# Designing a minibinder against a Bacteroidota dihydrofolate reductase

The binder covers the exposed edge of a β-sheet in dihydrofolate reductase from a Bacteroidota bacterium, along with the adjoining sheet face and part of a nearby helix. The edge offers backbone hydrogen bonds and several glutamates, while the face presents aliphatic and aromatic side chains. All structures and binding effects here are predicted by computation rather than measured.

Target sequence: MLIIISAIGSNHIIGNGDGLPWHIPSEYDQFLGYVKDQTVLMGRRSYEIFKSDMLPKRMVVVSRSIKTDQASVLPSLPEALAYSKKFPEDVFICGGQSVYEESLQYADYMYLSFIKGEHQGNVFFPEFNKGEWSVELKEEHDEFVFVIYKRK

Starting binder, 67 residues: QEVLNFRSSNFKEAFKQFQKFYERAIARGNSSELKSLYYETERAAKNGDYSEMRRLIVRFLRLRSKQ

This is the structural model for those sequences.
Amino acid sequence: MLIIISAIGSNHIIGNGDGLPWHIPSEYDQFLGYVKDQTVLMGRRSYEIFKSDMLPKRMVVVSRSIKTDQASVLPSLPEALAYSKKFPEDVFICGGQSVYEESLQYADYMYLSFIKGEHQGNVFFPEFNKGEWSVELKEEHDEFVFVIYKRK
Amino acid sequence: QEVLNFRSSNFKEAFKQFQKFYERAIARGNSSELKSLYYETERAAKNGDYSEMRRLIVRFLRLRSKQ
């Protein structure tokens, strides 16, 4: 399965260029738990932000420029998806903005945390047509609402 | 069609809501895999491992969606 996973602020923000604009350990631990032992797929900036905290079975990075032996680096999203589909694990798309925008058309599920309160940022989650998605799970937390969307 | 909805701060109630959801699911047809996931989820809840319980609920929902 191809799964978008993201935390989204009230203005559709997902980051400020350097990381998350909020500090919610319970949400972050939930994210780490979902991606554990799975394939994670992300852009270069998200890889730099999250790589040391994750315990994936496989790390895939969309980039034309980085070189690392800590991840499989592919030059485009289509190539990264094709590579990731060779393996039985779910593929979690962990951002950033351009990777979310391009992957939205392919995703089977979205695991979204809607962060309560106001935050500032300059990186945004793409708009999506809610009519194309069904809600399977809604879980209320003190600082966020977690929602699982399935594509119709 | 059916949305599983609960508060994370009330894990006992969350498992009860999932149990009711499961009972309705097996009334319409069920697989041995769904049943096995339910009992794993129940074990996690009884052990107080509520992070694992929530993760197993999500796996149940995904498996049920495949039918």
């Amino acid at each position: 399965m191809l799964i978008i996973i993201s935390a989204i602020g009230s203005n559709h923000i997902i980051g400020n260029g350097d990381g998350l604009p909020w500090h919610i350990p319970s949400e972050y631990d939930q994210f780490l738990g979902y991606v554990k032992d799975q394939t994670v797929l992300m852009g270069r900036r998200s890889y730099e932000i999250f790589k040391s905290d994750m315990l994936p079975k496989r790390m895939v990075v969309v980039s034309r420029s980085i070189k690392t032996d800590q991840a499989s680096v592919l030059p485009s999203l289509p190539e990264a998806l094709a590579y990731s589909k060779k393996f039985p694990e779910d593929v979690f798309i962990c951002g950033g903005q351009s990777v979310y925008e391009e992957s939205l058309q392919y995703a089977d599920y979205m695991y979204l945390s809607f962060i309560k309160g106001e935050h500032q940022g300059n990186v945004f989650f793409p708009e999506f047509n809610k009519g194309e998605w069904s809600v399977e799970l809604k879980e209320e937390h003190d600082e966020f609402v977690f929602v699982i969307y399935k594509r119709k | 069609q059916e949305v599983l909805n609960f508060r994370s701060s009330n894990f006992k109630e969350a498992f009860k809501q999932f149990q009711k959801f499961y009972e309705r699911a097996i009334a319409r047809g069920n697989s041995s895999e769904l049943k096995s996931l339910y009992y794993e989820t129940e074990r996690a809840a009884k052990n107080g491992d509520y992070s694992e319980m929530r993760r197993l609920i999500v796996r149940f929902l995904r498996l049920r969606s495949k039918q």

The binder's first strand extends the target's sheet: binder L4, F6 and the following loop residue S8 pair through their backbones along target E136, K138 and E140. The binder's third helix lies across the face, presenting R54, V58, L61, R62 and S65. Each step makes substitutions in the parent, the best design so far, and is judged against it.

## 1. F6Y/S8V

F6Y/S8V is computed to be strongly favorable. On the binder strand, Y6 keeps the backbone pairing, adds a hydrogen bond to target E139 and lies against target L137. Binder V8 gives up serine's extra hydrogen bonds to target E140 and H141 but still rests on E139 and H141. A hydroxyl suits the nearby carboxylate, and valine favors an extended backbone, so either substitution could contribute. This design becomes the parent.

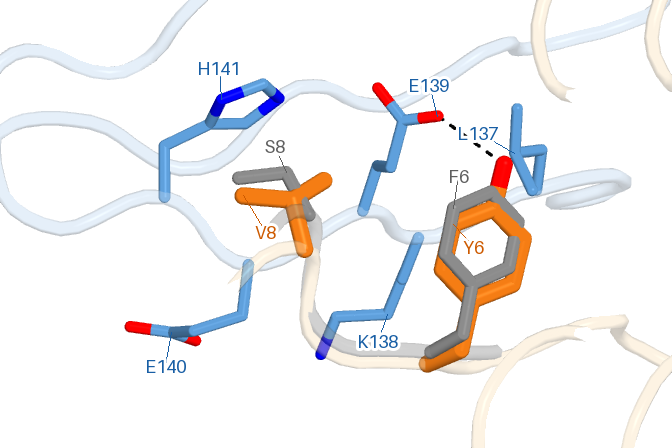
F6Y/S8V beside target L137 through H141, with old side chains in gray, new ones in orange and target residues in blue. Throughout, dashed lines are the polar contacts of just the one model drawn; some don't hold up in repeat predictions, and the text doesn't count them.

## 2. Q1M/E2I

Q1M/E2I is computed to be unfavorable. Neither position at the binder's N-terminus holds a lasting contact with the target before or after, so the contacts do not explain the result. The parent is retained.

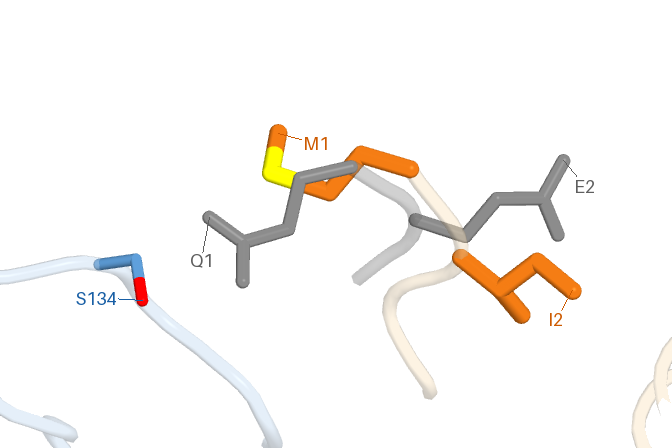
Q1M/E2I, shown with target S134.

## 3. R54S/L61K

The helix substitutions R54S/L61K are computed to be strongly unfavorable. In the parent, binder R54 forms a salt bridge with target E139 and a hydrogen bond with target Q30. Serine manages only a hydrogen bond to E139. Binder K61 abandons leucine's packing on target L137 for a salt bridge with target E136, and binder Y6 and S65 also lose contacts. The new ion pair, even with binder R55 now touching target G33 and Y34, apparently cannot compensate.

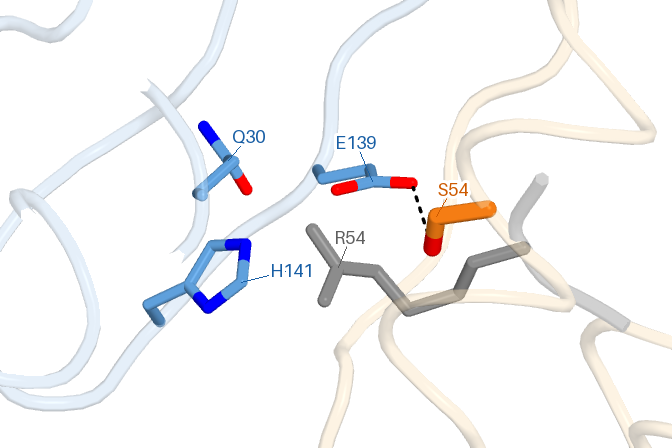
R54S with target Q30, E139 and H141.

## 4. R54F/L61M

At the same positions, R54F/L61M is computed to be unfavorable. Binder F54 only grazes target E139 and cannot reproduce arginine's polar bonds, while binder M61 contacts target E136 instead of L137. Binder V58 and R62 lose some of their hold on the sheet face, although S65 and K66 gain contacts farther along the helix. Losing the charge at position 54 is a plausible cost, but it is not tested alone.

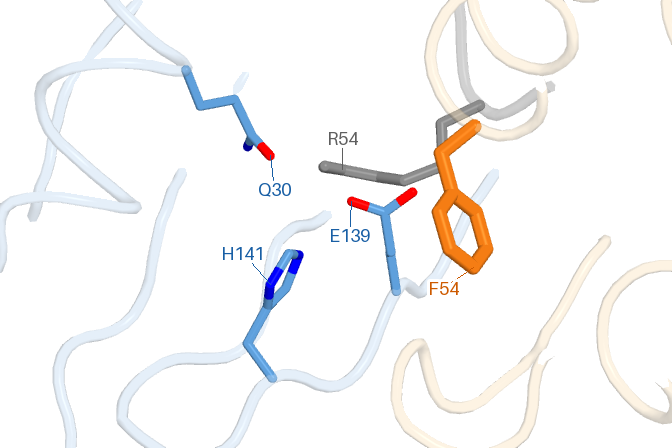
R54F beside target Q30, E139 and H141.

## 5. V8I/R62E

V8I/R62E is computed to be highly unfavorable, and no reliable bound arrangement emerges. In the parent, binder R62 lies against target M1 and Y109, hydrogen-bonds to Y111 and pairs its charge with D90. Glutamate would bring a negative charge toward that aspartate. This seems a likelier cause than the small enlargement at binder position 8, though the two are not separated.

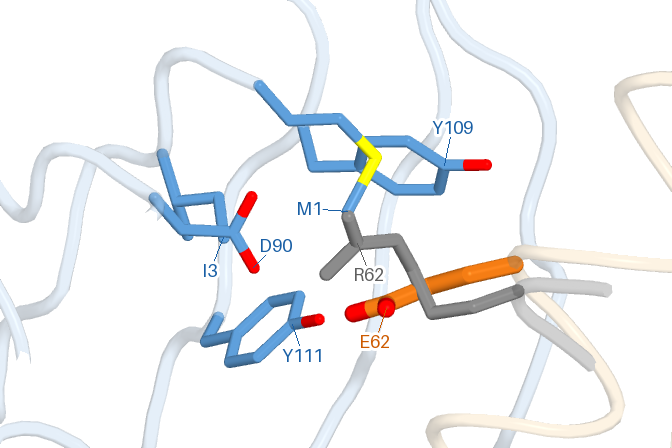
R62E with target M1, I3, D90, Y109 and Y111.

## 6. Y6K/R7M

On the binder strand, Y6K/R7M is computed to be strongly unfavorable. The variant cannot be placed on the target with confidence, so we can reason only from the parent. Lysine removes the ring that lies over target L137 and E139, and methionine replaces an arginine resting against target E140. Both new residues could still form backbone hydrogen bonds, which suggests that strand pairing needs support from side chains.

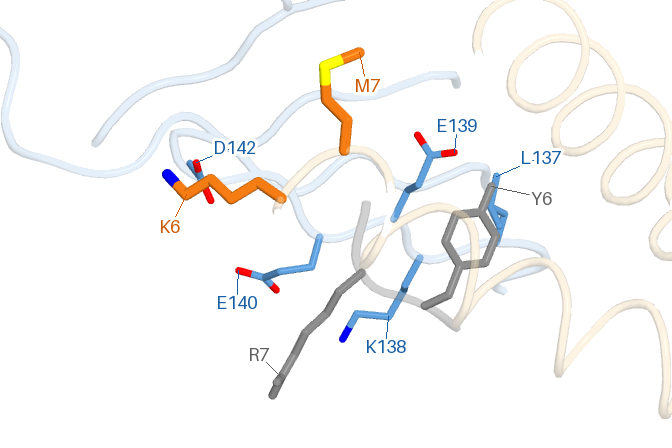
Y6K/R7M superimposed on the parent's pose, with target L137 through E140 and D142.

## 7. R54S/R62L

Replacing two arginines through R54S/R62L is computed to be very unfavorable. Binder S54 again offers target E139 just a hydrogen bond. Binder L62 fits against target M1, I3 and Y109 but cannot make arginine's bonds to D90 and Y111. Although binder K66 takes up a salt bridge with target D90, the rearranged contacts appear to be a poor replacement for the originals.

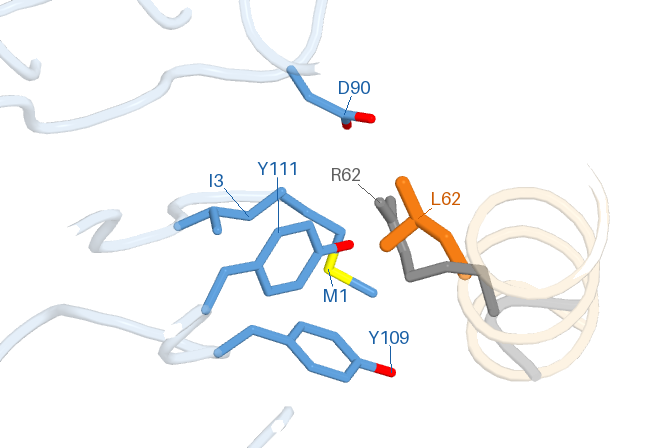
R62L among target M1, I3, D90, Y109 and Y111.

## 8. V58F/R62K

V58F/R62K is computed to be unfavorable by a wide margin. The larger binder F58 still meets target Y34 but exchanges I148 for L137 and F146. Binder K62 preserves the salt bridge with target D90 and loses the contacts with M1, Y109 and Y111. Conserving a charge therefore need not conserve a residue's role. Either that loss or the added bulk at position 58 may account for the result.

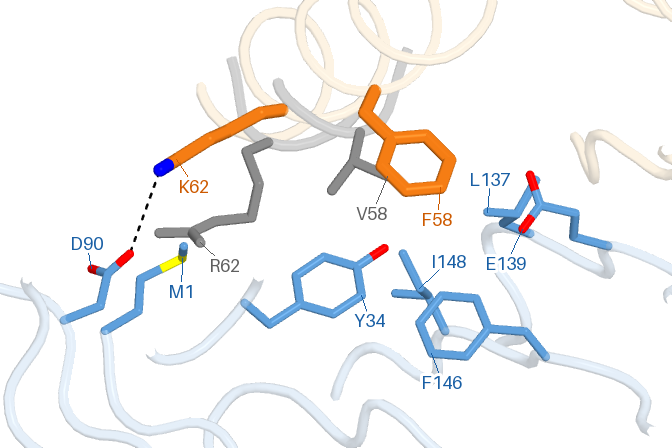
V58F/R62K with target residues including Y34, D90, L137, F146 and I148.

## 9. E2S/V58K

For E2S/V58K, the effect is computed to be strongly unfavorable. Binder S2 merely brushes target V135. Binder K58 leaves valine's site against target Y34 and I148, runs along L137 and forms a salt bridge with E139. Meanwhile, binder R54 and R62 both lose packing. The likely problem is a long, charged side chain in a nonpolar site, where it disturbs its neighbors.

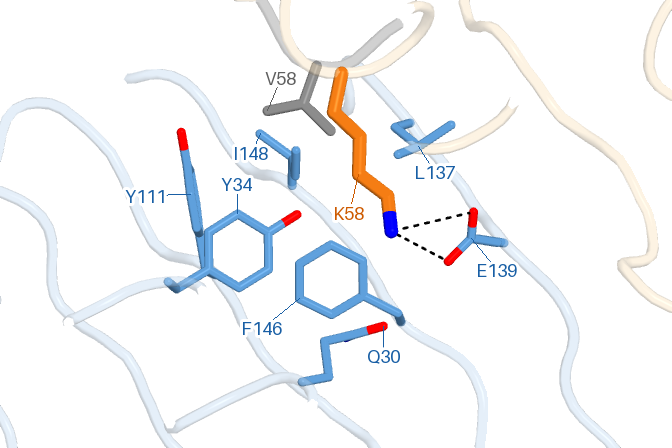
V58K with nearby target residues including Y34, L137, E139 and I148.

## 10. Y6I/R62Y

Y6I/R62Y is computed to be highly unfavorable, leaving no trustworthy model of the complex. Isoleucine on the binder strand lacks the ring and hydroxyl that engage target L137 and E139. Tyrosine on the helix lacks the charge that complements target D90. Both parts of the interface change together, so the cost cannot be assigned to either.

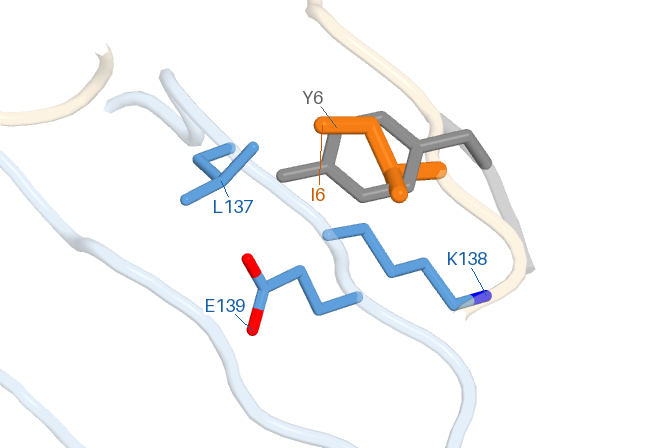
Y6I beside target L137, K138 and E139.

## 11. Y6F/S65D

Together, Y6F/S65D are computed to be unfavorable. Binder F6 retains the packing and backbone pairing but drops the hydrogen bond to target E139. Near the helix end, binder D65 gains a salt bridge with target K150 and a hydrogen bond to Y109, yet sits close to the negative E136, serine's former partner. Repulsion, the missing tyrosine hydroxyl or both may outweigh the gains.

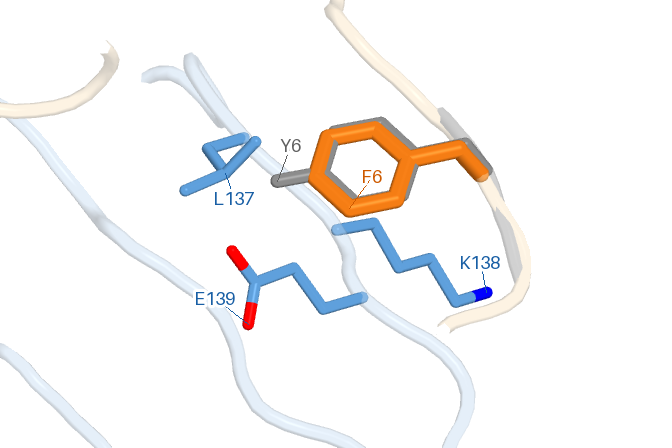
Y6F with target L137, K138 and E139.

## 12. L4N/R54N

L4N/R54N is computed to be strongly unfavorable, and the binder's placement becomes uncertain. In the parent, binder L4 pairs with the target backbone and leans on target L137. Asparagine is more polar and generally less suited to a strand. At binder position 54, it lacks the reach and charge that arginine offers target Q30 and E139. Either substitution could undermine the interface.

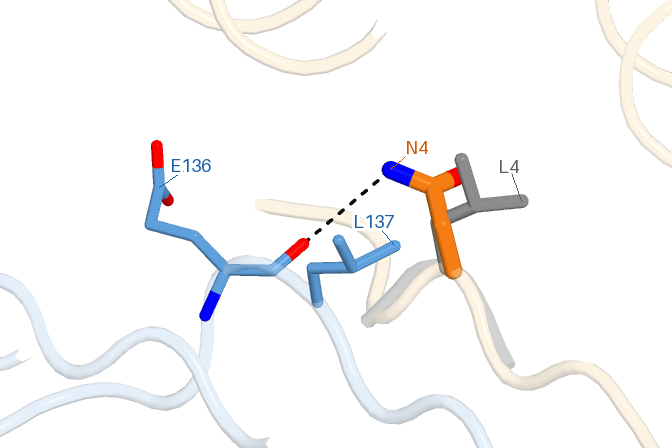
L4N next to target E136 and L137.

## 13. V3A/R62L

The pair V3A/R62L is computed to be unfavorable. Binder A3 still touches target V135 from the N-terminal loop. Binder L62 keeps the packing against target M1 and Y109 but forfeits the bonds to D90 and Y111. The penalty is smaller than in step 7, where R62L accompanies R54S, which hints that losing binder R54 contributes there.

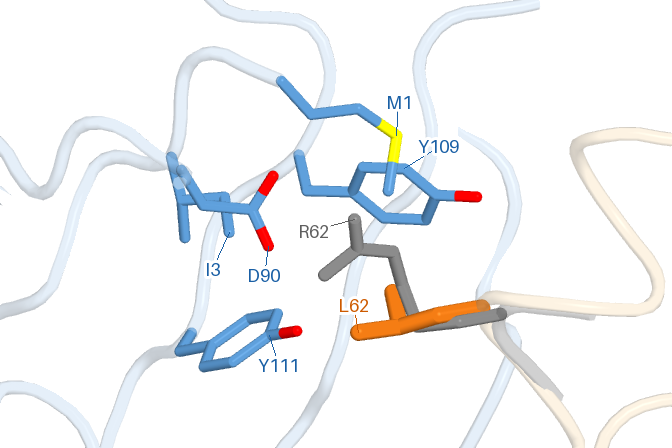
R62L shown with target M1, I3, D90, Y109 and Y111.

## 14. Y6F/R54S

Combining Y6F/R54S is computed to be very unfavorable. Target E139 loses both its hydrogen bond from binder Y6 and its salt bridge with binder R54, receiving a serine hydrogen bond in exchange. Binder V8 and L61 also slip away from target E139 and L137, respectively. The network around this glutamate appears important. The parent remains the design from step 1.

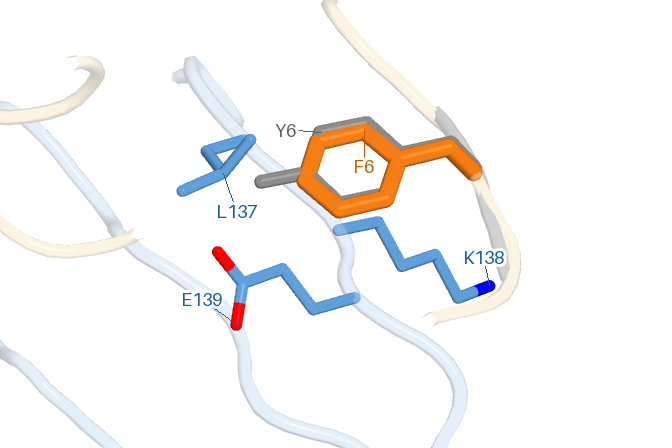
Y6F alongside target L137, K138 and E139.

## 15. R7D/L63A

R7D/L63A is computed to be favorable. Binder D7 rests against target E140 as arginine does in the parent, and helix position 63 makes no persistent target contact in either form. The hydrogen bond from binder R62 to target Y111 disappears. These contacts do not explain the gain, particularly since an aspartate now neighbors a glutamate. Both substitutions are carried forward.

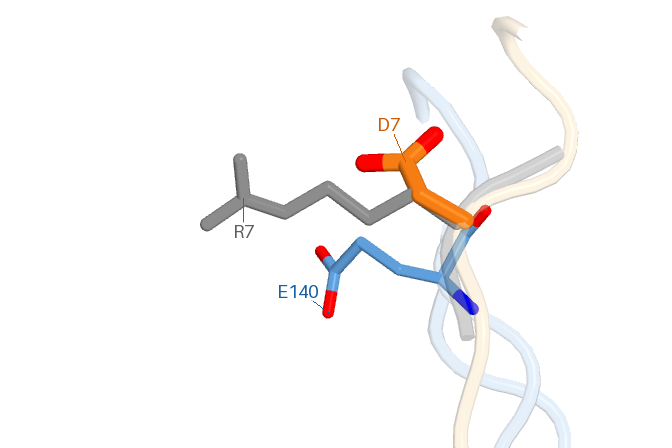
R7D beside target E140.

## 16. V3T/N5T

On this new parent, V3T/N5T is computed to be favorable. Binder T3 keeps valine's contact with target V135, adds a hydrogen bond to its backbone and reaches L137. Binder T5 settles against target K138, which asparagine only skims, and binder R62 regains its bond to target Y111. Threonine combines a strand-friendly branched shape with a hydroxyl, which may suit either position. Both substitutions are kept.

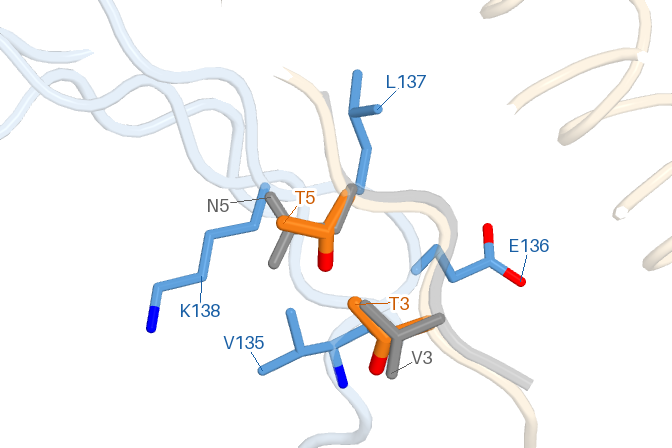
V3T/N5T along target V135, E136, L137 and K138.

## The resulting design and what the target wants

The best design is the one from step 16, carrying V3T/N5T/F6Y/R7D/S8V/L63A. Relative to the start, this combination is computed to be strongly favorable, and its interface is modelled with confidence.

Final binder: QETLTYDVSNFKEAFKQFQKFYERAIARGNSSELKSLYYETERAAKNGDYSEMRRLIVRFLRARSKQ

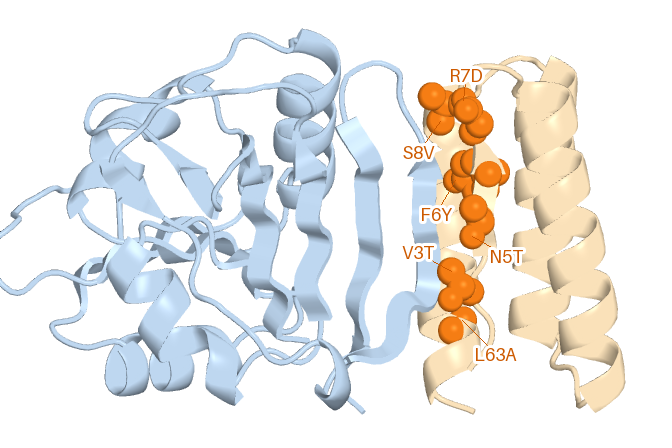
The whole final complex, with the target in pale blue, the binder in pale orange and side chains that differ from the start as orange spheres.

The predictions favor a binder strand paired with the target's edge from E136 to E140. Along it, they favor a nonpolar binder L4 against target L137 and a tyrosine at binder position 6, which both packs and hydrogen-bonds to target E139. Compact β-branched residues suit the flanking binder positions, with threonine at 3 and 5 and valine at 8. Position 7 does not need a positive charge.

On the binder helix, the predictions favor arginines at 54 and 62, which combine packing and hydrogen bonding with salt bridges to target E139 and D90, respectively. Between them, binder V58 offers a small nonpolar side chain to target Y34 and I148, and binder L61 covers target L137. The neutral binder S65 fits between the opposite charges of target E136 and K150.

The modelled results argue against replacing either arginine, removing the ring or hydroxyl at binder position 6, or introducing asparagine at 4, bulk or charge at 58, lysine at 61 or aspartate at 65. A new salt bridge repeatedly fails to make up for lost contacts. Because every step changes two residues, these preferences for individual positions remain inferences.